The target was the bacterial ribosomal silencing factor RsfS: MDTLDKAKLCMKIILERKAVDPVLFEVGKLTSIADYFLIASGTSSRQVQAMANHLLKKMKEAGFRAYGLEGAEEGHWILVDYGDIVIHLFYQPFREFYDLEGLWVEAPRITIDHPDLDGDIP

The starting binder was a 68-residue minibinder: MSEKAIDALRYLLQFARKLSRKIEKNKGEDEEDVIELIIEMARIIAYLARKVVKAAEEELEEERRRRR

Predicted starting complex, target first:
């Protein structure tokens, strides 16, 4: 499975736990940290924790183990590292506070098909 | 010389600087809450820094293997 397909799988899995405003950034040309960042929110720390646990479980079933996990005890900002893909799950107020996305303005965003469209531009 | 590794380090430093400024500007009502926020942020930044180091070490190993 290539890295983009793996990132799309991660996106699908967190959406099963009602991830809010997920965005996939292609960061590999800008940094050596990863090829993709997946950033999403939950509406509570508990939902963020549940989302991370679900991701870990489903990814393990798919044959992928995380290399690292940070912040799971608090559920404010959880990092899950799959090597070429790093997932950032935020309780929404922390996402707005840290504005991690502002560092990657130059990174291409990968559009994933979703019924909720923002493209109401003439 | 690896410009990609230098760029990754520069972005990490800019990231840390941006986050520290946000904490300073957004002084909490409780000093303990601010300290906890700093700890949580620092754990994430430390993890990402280790990923940068690992990537740079792999690049250095490849360069040494290629010889000059």
């Amino acid at each position: 499975m290539d890295t983009l397909d793996k990132a799309k799988l991660c996106m699908k899995i967190i959406l099963e736990r009602k991830a809010v405003d997920p965005v996939l950034f292609e960061v590999g040309k800008l940094t050596s940290i990863a090829d993709y960042f997946l950033i999403a929110s939950g509406t509570s720390s508990r939902q963020v924790q549940a989302m991370a646990n679900h991701l870990l479980k489903k990814m393990k079933e798919a044959g992928f183990r995380a290399y690292g996990l940070e912040g799971a005890e608090e559920g404010h900002w959880i990092l899950v590292d799959y090597g070429d893909i790093v997932i950032h799950l935020f309780y929404q107020p922390f996402r707005e506070f840290y504005d991690l996305e502002g560092l990657w303005v130059e990174a291409p965003r990968i559009t994933i098909d979703h019924p909720d469209l923002d493209g109401d531009i003439p | 010389m690896s410009e990609k590794a230098i760029d990754a380090l520069r972005y990490l430093l800019q990231f840390a600087r941006k986050l520290s400024r946000k904490i300073e500007k957004n002084k909490g009502e409780d000093e303990e809450d601010v300290i906890e926020l700093i700890i949580e942020m620092a754990r994430i930044i430390a993890y990402l820094a280790r990923k940068v180091v690992k990537a740079a070490e792999e690049e250095l190993e490849e360069e040494r293997r290629r010889r000059r």

The site spanned strands, loops and a helical patch of RsfS. Binder helix 1 ran from the loop around target T31 to target F97 and Y98, while helix 2 crossed the strands, where hydrophobic target W77 and L79 lay beside acidic E70 and D81. All structures and binding effects were computed rather than measured, and experiments might show otherwise. Each mutant was built on and compared with the template, the best design up to that point.

K22G/Y47F/L48M altered both helices. Binder K22 had rested on target F97 and binder L48 on target L79, while binder Y47 had covered target G68, E70 and L79 and hydrogen-bonded to D81. Together, the substitutions were predicted to weaken binding greatly. No reliable complex emerged, so the lost hydroxyl could not be separated from other causes, such as a helix-loosening glycine.

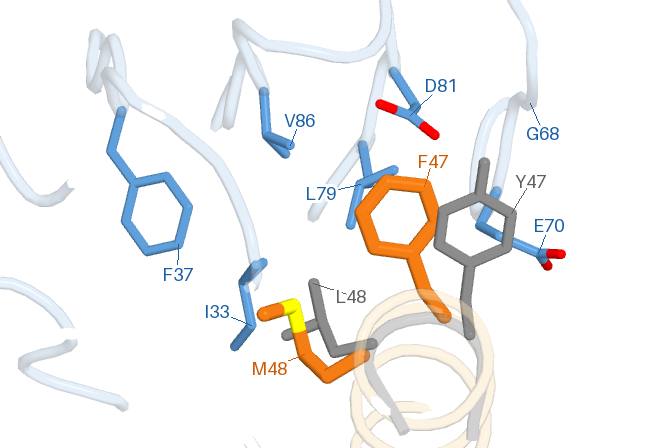
Y47F/L48M laid onto the template's pose near target E70, L79 and D81, with old side chains gray, new ones orange and target residues blue. Each close-up shows one of several predicted models, with close polar atoms joined by dashes; the text goes by what most predictions agree on, which may be fewer bonds.

L19V/K51Y replaced a leucine touching target Y98 and a lysine that paired with target D81 and hydrogen-bonded to the backbone of I33 and G83. The pair was a large predicted loss for binding. The mutant could not be placed with confidence. Tyrosine lacks the lysine's charge, a plausible cause, although valine may have contributed.

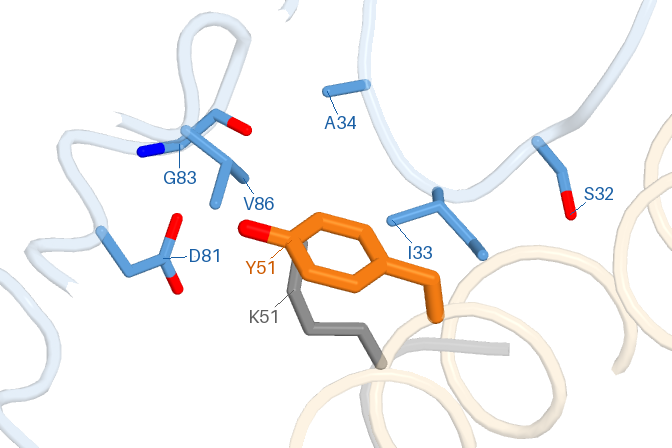
K51Y laid onto the template's pose near target I33, D81 and G83.

D7S changed a helix 1 aspartate that only grazed target L30. For predicted binding, it was neutral, and the template stood. The serine hydrogen-bonded to the backbone of target L30, but such a peripheral bond probably offered little over one to water.

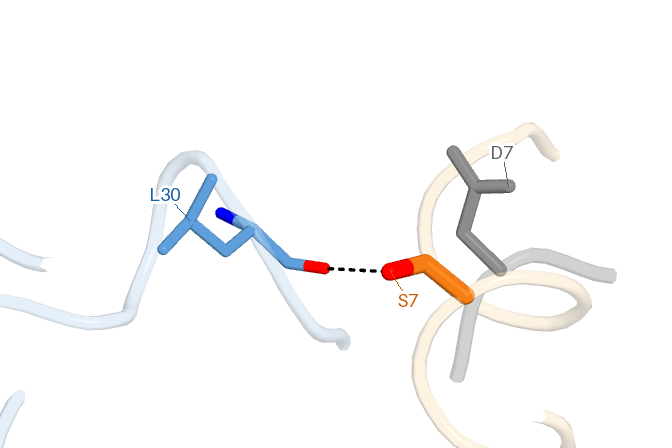
D7S beside target L30.

A8L/F15Y/K51H changed an alanine against target T31, a phenylalanine among target W77, L100 and L103, and the lysine paired with target D81. The modelled interaction lost much of the template's strength. No dependable pose was found. Crowding, a buried hydroxyl and a lost salt bridge were all possible reasons.

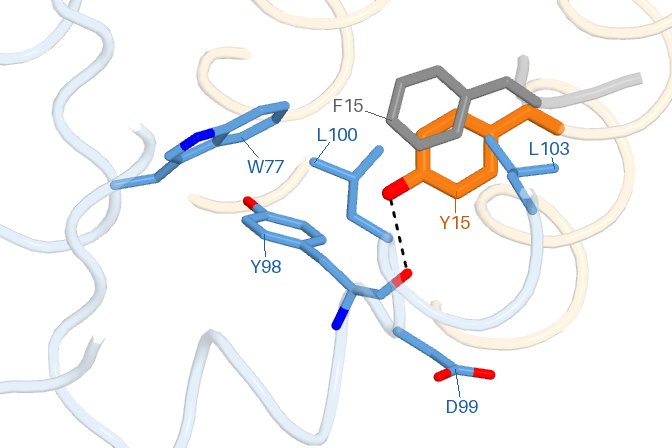
F15Y among target W77, L100 and L103.

E40D/I44V/L48F lay in helix 2, where the glutamate had touched target E74 and H76, the isoleucine target E70, W77 and L79, and the leucine target L79. The set was predicted to weaken binding. Binder F48 reached further, to target I33, F37, V86 and H88, but the aspartate and valine both gave up packing, which may have outweighed that gain.

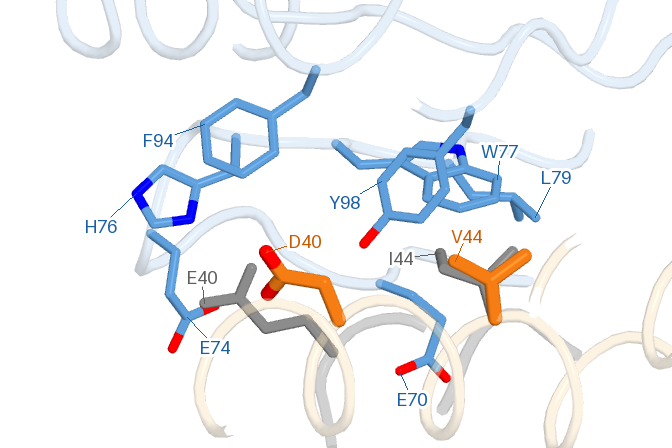
E40D/I44V near target E74, H76, W77 and L79.

Y11F/N26K/E40D replaced a tyrosine against target L30 and W104, a loop asparagine skimming target F97, and the glutamate hydrogen-bonded to target H76. The combination was computed to be about binding-neutral and was not kept. Binder F11 met target T31, I33, F37 and W104, the lysine leaned on target F97, and the aspartate retained the hydrogen bond. Losses elsewhere, including binder K18's salt bridge, perhaps offset the added packing.

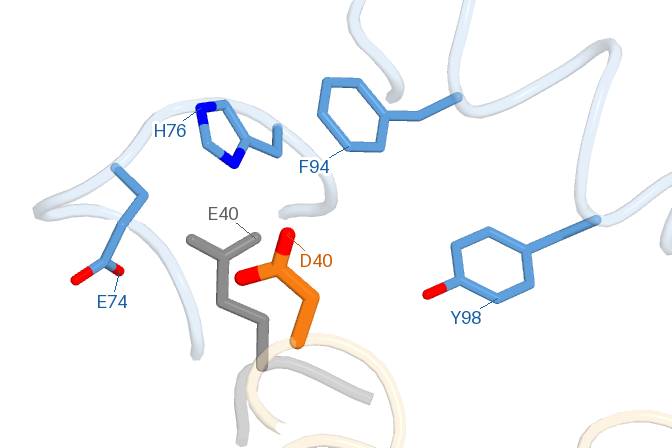
E40D beside target E74 and H76.

K18H/S20A changed two helix 1 residues, a lysine salt-bridged to target D99 and a serine without lasting target contact. For predicted binding, the pair was beneficial, and it entered the template. Binder H18 hydrogen-bonded to the backbone of target Y98 and D99, while binder K4 exchanged a bond to target G28 for one to S32. Histidine may have seated the helix better and alanine may have stabilized it, but their effects were not separated.

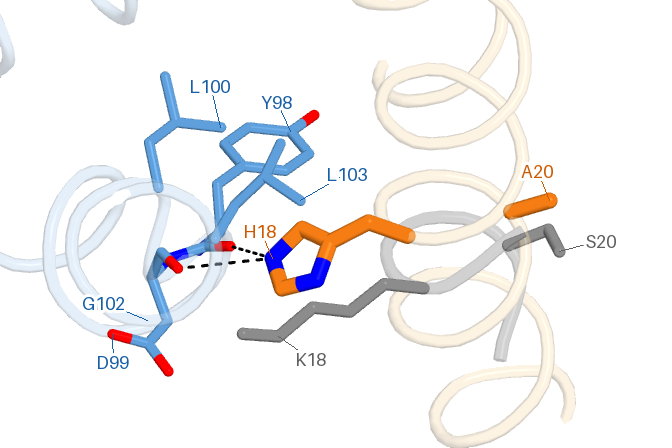
K18H/S20A with target Y98, D99 and L103.

A5G/E40D/L48Y replaced an alanine with no stable contact, the glutamate on target E74 and H76, and a leucine that now only brushed target I33 and L79. The modelled interaction lost strength against the template. Binder Y48 packed against target I33 and L79 and hydrogen-bonded to H88, but binder D40 nearly lost touch with the target. That retreat, or glycine within a helix, could have masked a useful tyrosine.

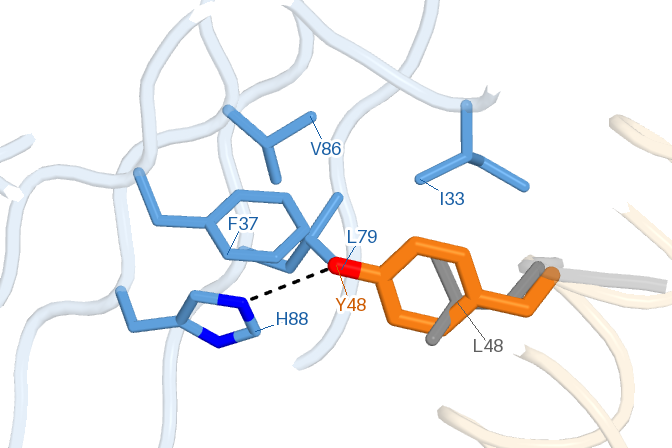
L48Y among target I33, L79 and H88.

K22L replaced a lysine lying on target F97 and Y98. This helix 1 substitution was predicted to leave binding essentially unchanged and was not adopted. Leucine touched the same rings, suggesting that the lysine's hydrocarbon stem had mattered more than its charge.

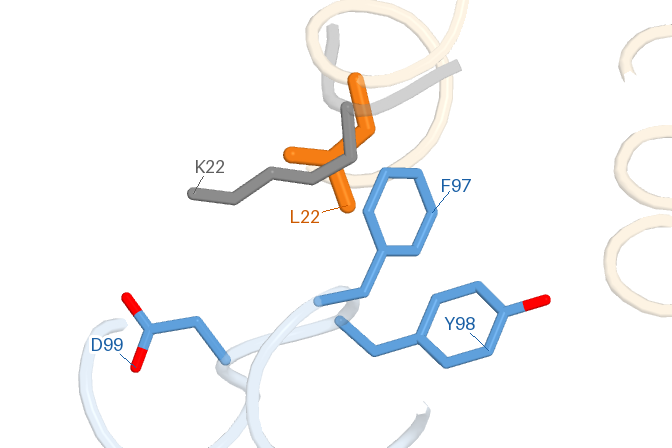
K22L against target F97, Y98 and D99.

K54R changed a helix 2 lysine that had made no persistent target contact. It was a predicted gain for binding and was carried forward. The arginine formed a salt bridge with target D81, and binder A8 gained a backbone hydrogen bond to target S32. Arginine's longer reach and broad charged group probably gave it better access to the carboxylate.

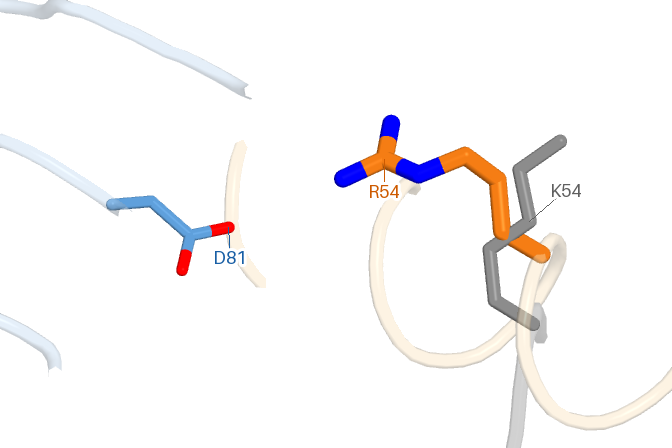
K54R beside target D81.

Y47I removed the ring that covered target G68, E70 and L79 and the hydroxyl bonded to target D81. For predicted binding, it was strongly detrimental. Isoleucine still touched target G68, E70 and L79 and added L69, but lost D81 entirely. A short, branched side chain apparently could not span this stretch of sheet.

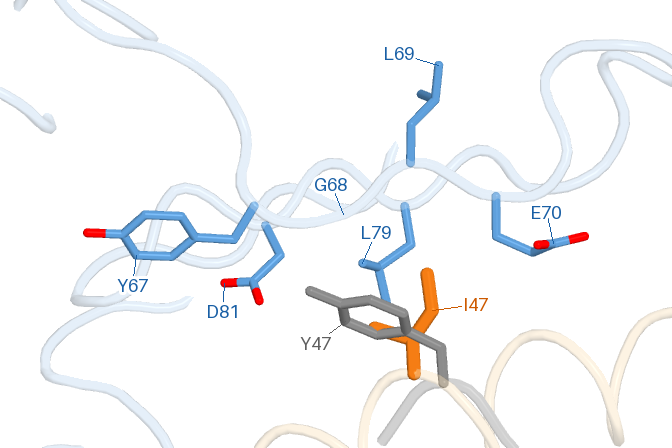
Y47I over target G68, E70, L79 and D81.

H18K/I44T restored lysine in place of the histidine bonded to target Y98 and D99, and changed the isoleucine on target W77 and L79. The modelled interaction fell far below the template's strength. The lysine regained its salt bridge to target D99, but the backbone bonds there and at target S32 disappeared. Threonine kept the isoleucine's neighbors while bringing a hydroxyl to a hydrophobic surface. Either change could have been costly.

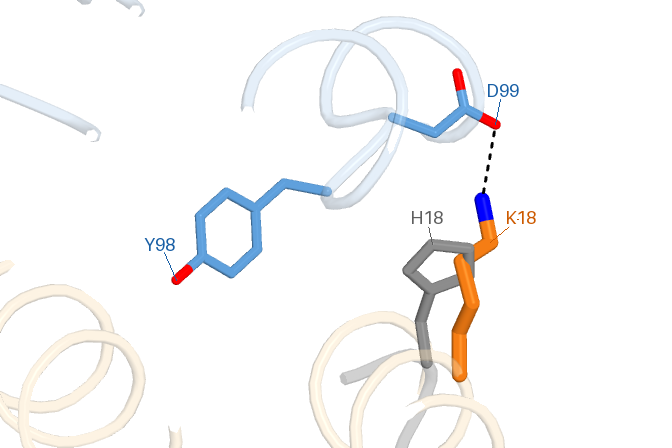
H18K near target Y98 and D99, with the old binder laid onto the new pose.

K51A truncated the lysine that linked target D81 with the backbone of target I33 and G83. This helix 2 substitution was predicted to weaken binding severely. No trustworthy pose remained, implying that the lysine anchored the interface and that its removal could have sufficed to explain both earlier mutants at this position.

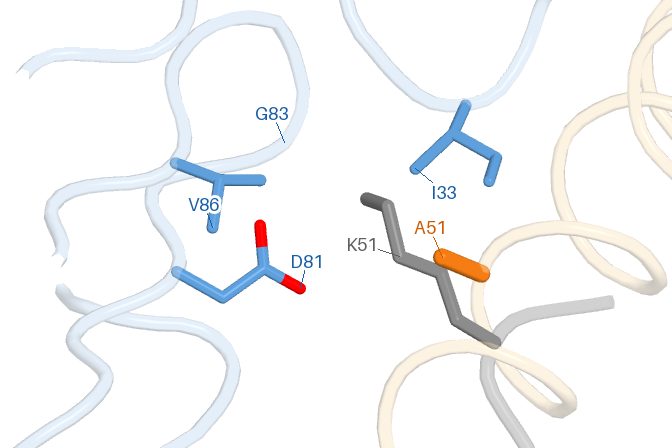
K51A near target I33, D81, G83 and V86.

Y11F/I23L/E40D changed a tyrosine now hydrogen-bonded to target W104, an isoleucine on target F97, and the glutamate on target E74 and H76. The set was a large predicted loss for binding. Phenylalanine traded the hydrogen bond for packing on target L103 and W104, leucine stayed on target F97, and aspartate kept only its bond to target H76. Binder A8 also lost its bond to target S32. These modest shifts did not readily explain so large an effect.

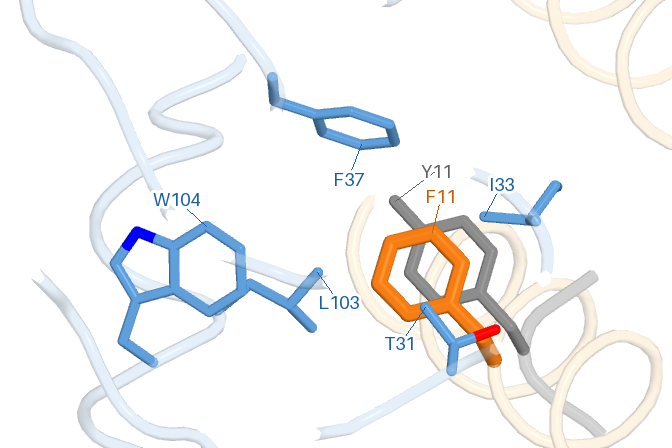
Y11F among target I33, F37 and W104.

Y47H put a smaller ring in place of the tyrosine spanning target G68, E70, L79 and D81. For predicted binding, it was detrimental. Histidine kept the same partners, including the hydrogen bond to target D81, which may be why it cost less than isoleucine. Its more polar ring presumably covered the surface less well than tyrosine's.

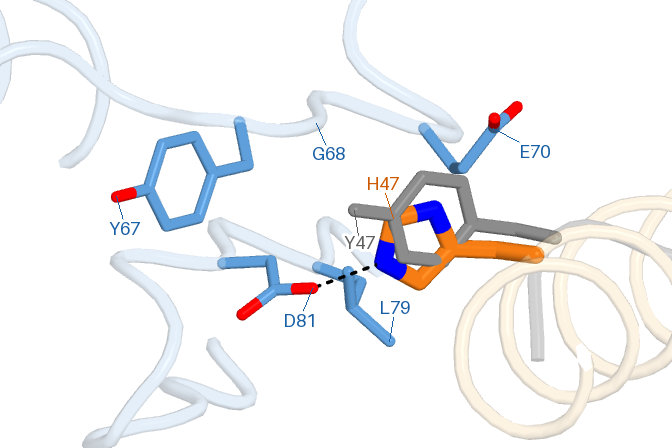
Y47H over target G68, E70, L79 and D81.

E40M replaced the glutamate that hydrogen-bonded to target H76 but sat near the like charge of target E74. The modelled interaction was weaker than the template's. Methionine removed the repulsion and lay against target H76, W77, F94 and Y98, so the lost hydrogen bond appeared to be worth more than either benefit.

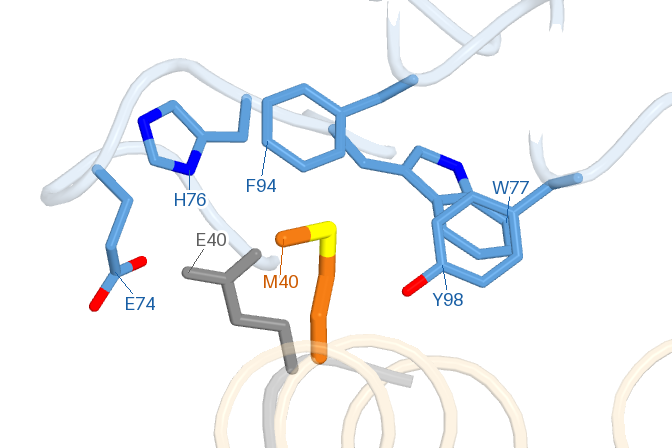
E40M among target E74, H76, W77, F94 and Y98.

K4H/L37G/L48V changed a lysine on target S32, a leucine among target F94, F97 and Y98, and a leucine on target I33. These substitutions were predicted to weaken binding greatly. Each new residue made only glancing contact. Stripping a side chain from the aromatic patch was a likely contributor, although it was not tested alone.

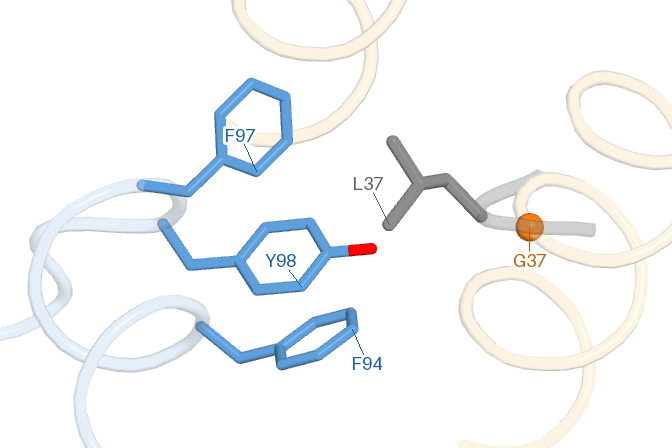
L37G facing target F94, F97 and Y98.

Y11F/Q14R/L48Y replaced the tyrosine on target T31, I33, F37 and W104, a glutamine scarcely reaching target L103, and the leucine on target I33. The combination was a predicted gain for binding and became the template. Binder F11 and Y48 both packed against target I33 and F37, and the new tyrosine also touched target L79 and hydrogen-bonded to H88. Binder R14 bonded to the backbone of target L103. Fuller packing and new hydrogen bonds probably helped, but no single substitution could be credited.

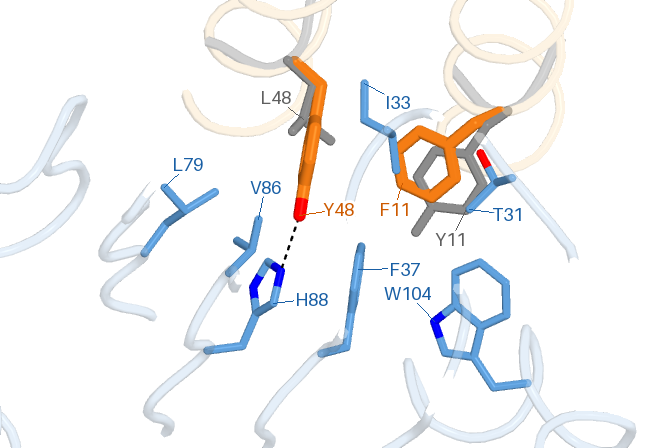
Y11F/L48Y among target I33, F37, H88 and W104.

D7T/E40D changed an aspartate at the fringe of target T31 and S32 and the glutamate on target E74 and H76. For predicted binding, the pair was detrimental. Threonine gained a hydrogen bond to target S32, while binder D40 kept its bond to target H76 but lost its packing. The shorter acid was a plausible cause, though it had also appeared in one neutral mutant and was never tested alone.

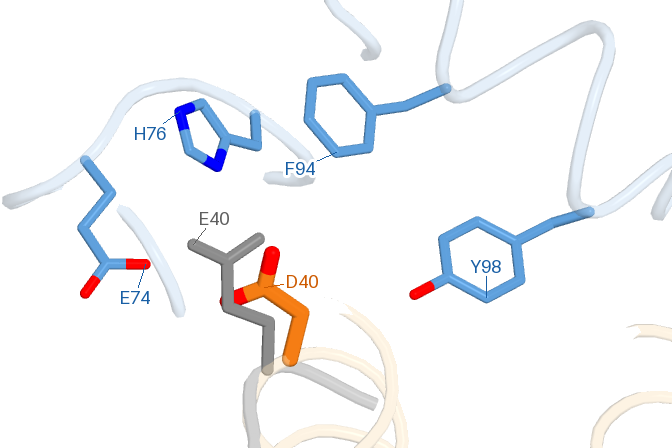
E40D near target E74, H76, F94 and Y98.

The best design carried Y11F/Q14R/K18H/S20A/L48Y/K54R and was predicted to bind far better than the start, with a confidently modelled interface: MSEKAIDALRFLLRFARHLARKIEKNKGEDEEDVIELIIEMARIIAYYARKVVRAAEEELEEERRRRR

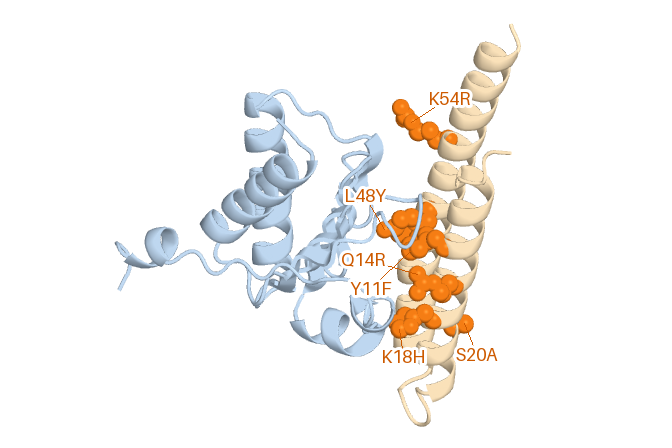
The final complex, with the target pale blue, the binder pale orange and side chains that differ from the start as orange spheres.

The predictions favored a binder that surrounded target D81 with positive charge and hydrogen-bond donors. Single substitutions supported lysine at binder position 51, tyrosine at 47 and arginine at 54. Glutamate was the favored residue at binder position 40, where it both packed against and hydrogen-bonded to target H76 despite the nearby like charge.

The modelled hydrophobic interface rested on binder F15 and I44 around target W77, and on binder L19, I23, L37 and M41 at the aromatic patch of target F94, F97 and Y98. Evidence from combined substitutions also favored aromatic residues at binder positions 11 and 48, with a hydroxyl at 48 for target H88, and side chains able to bond to the target backbone at 14 and 18. Binder positions 7 and 22 tolerated serine and leucine, respectively. The predictions argued against replacing binder K51 or Y47, trading binder E40 for a hydrophobic residue and, less directly, shortening interface side chains or placing glycine in the helices.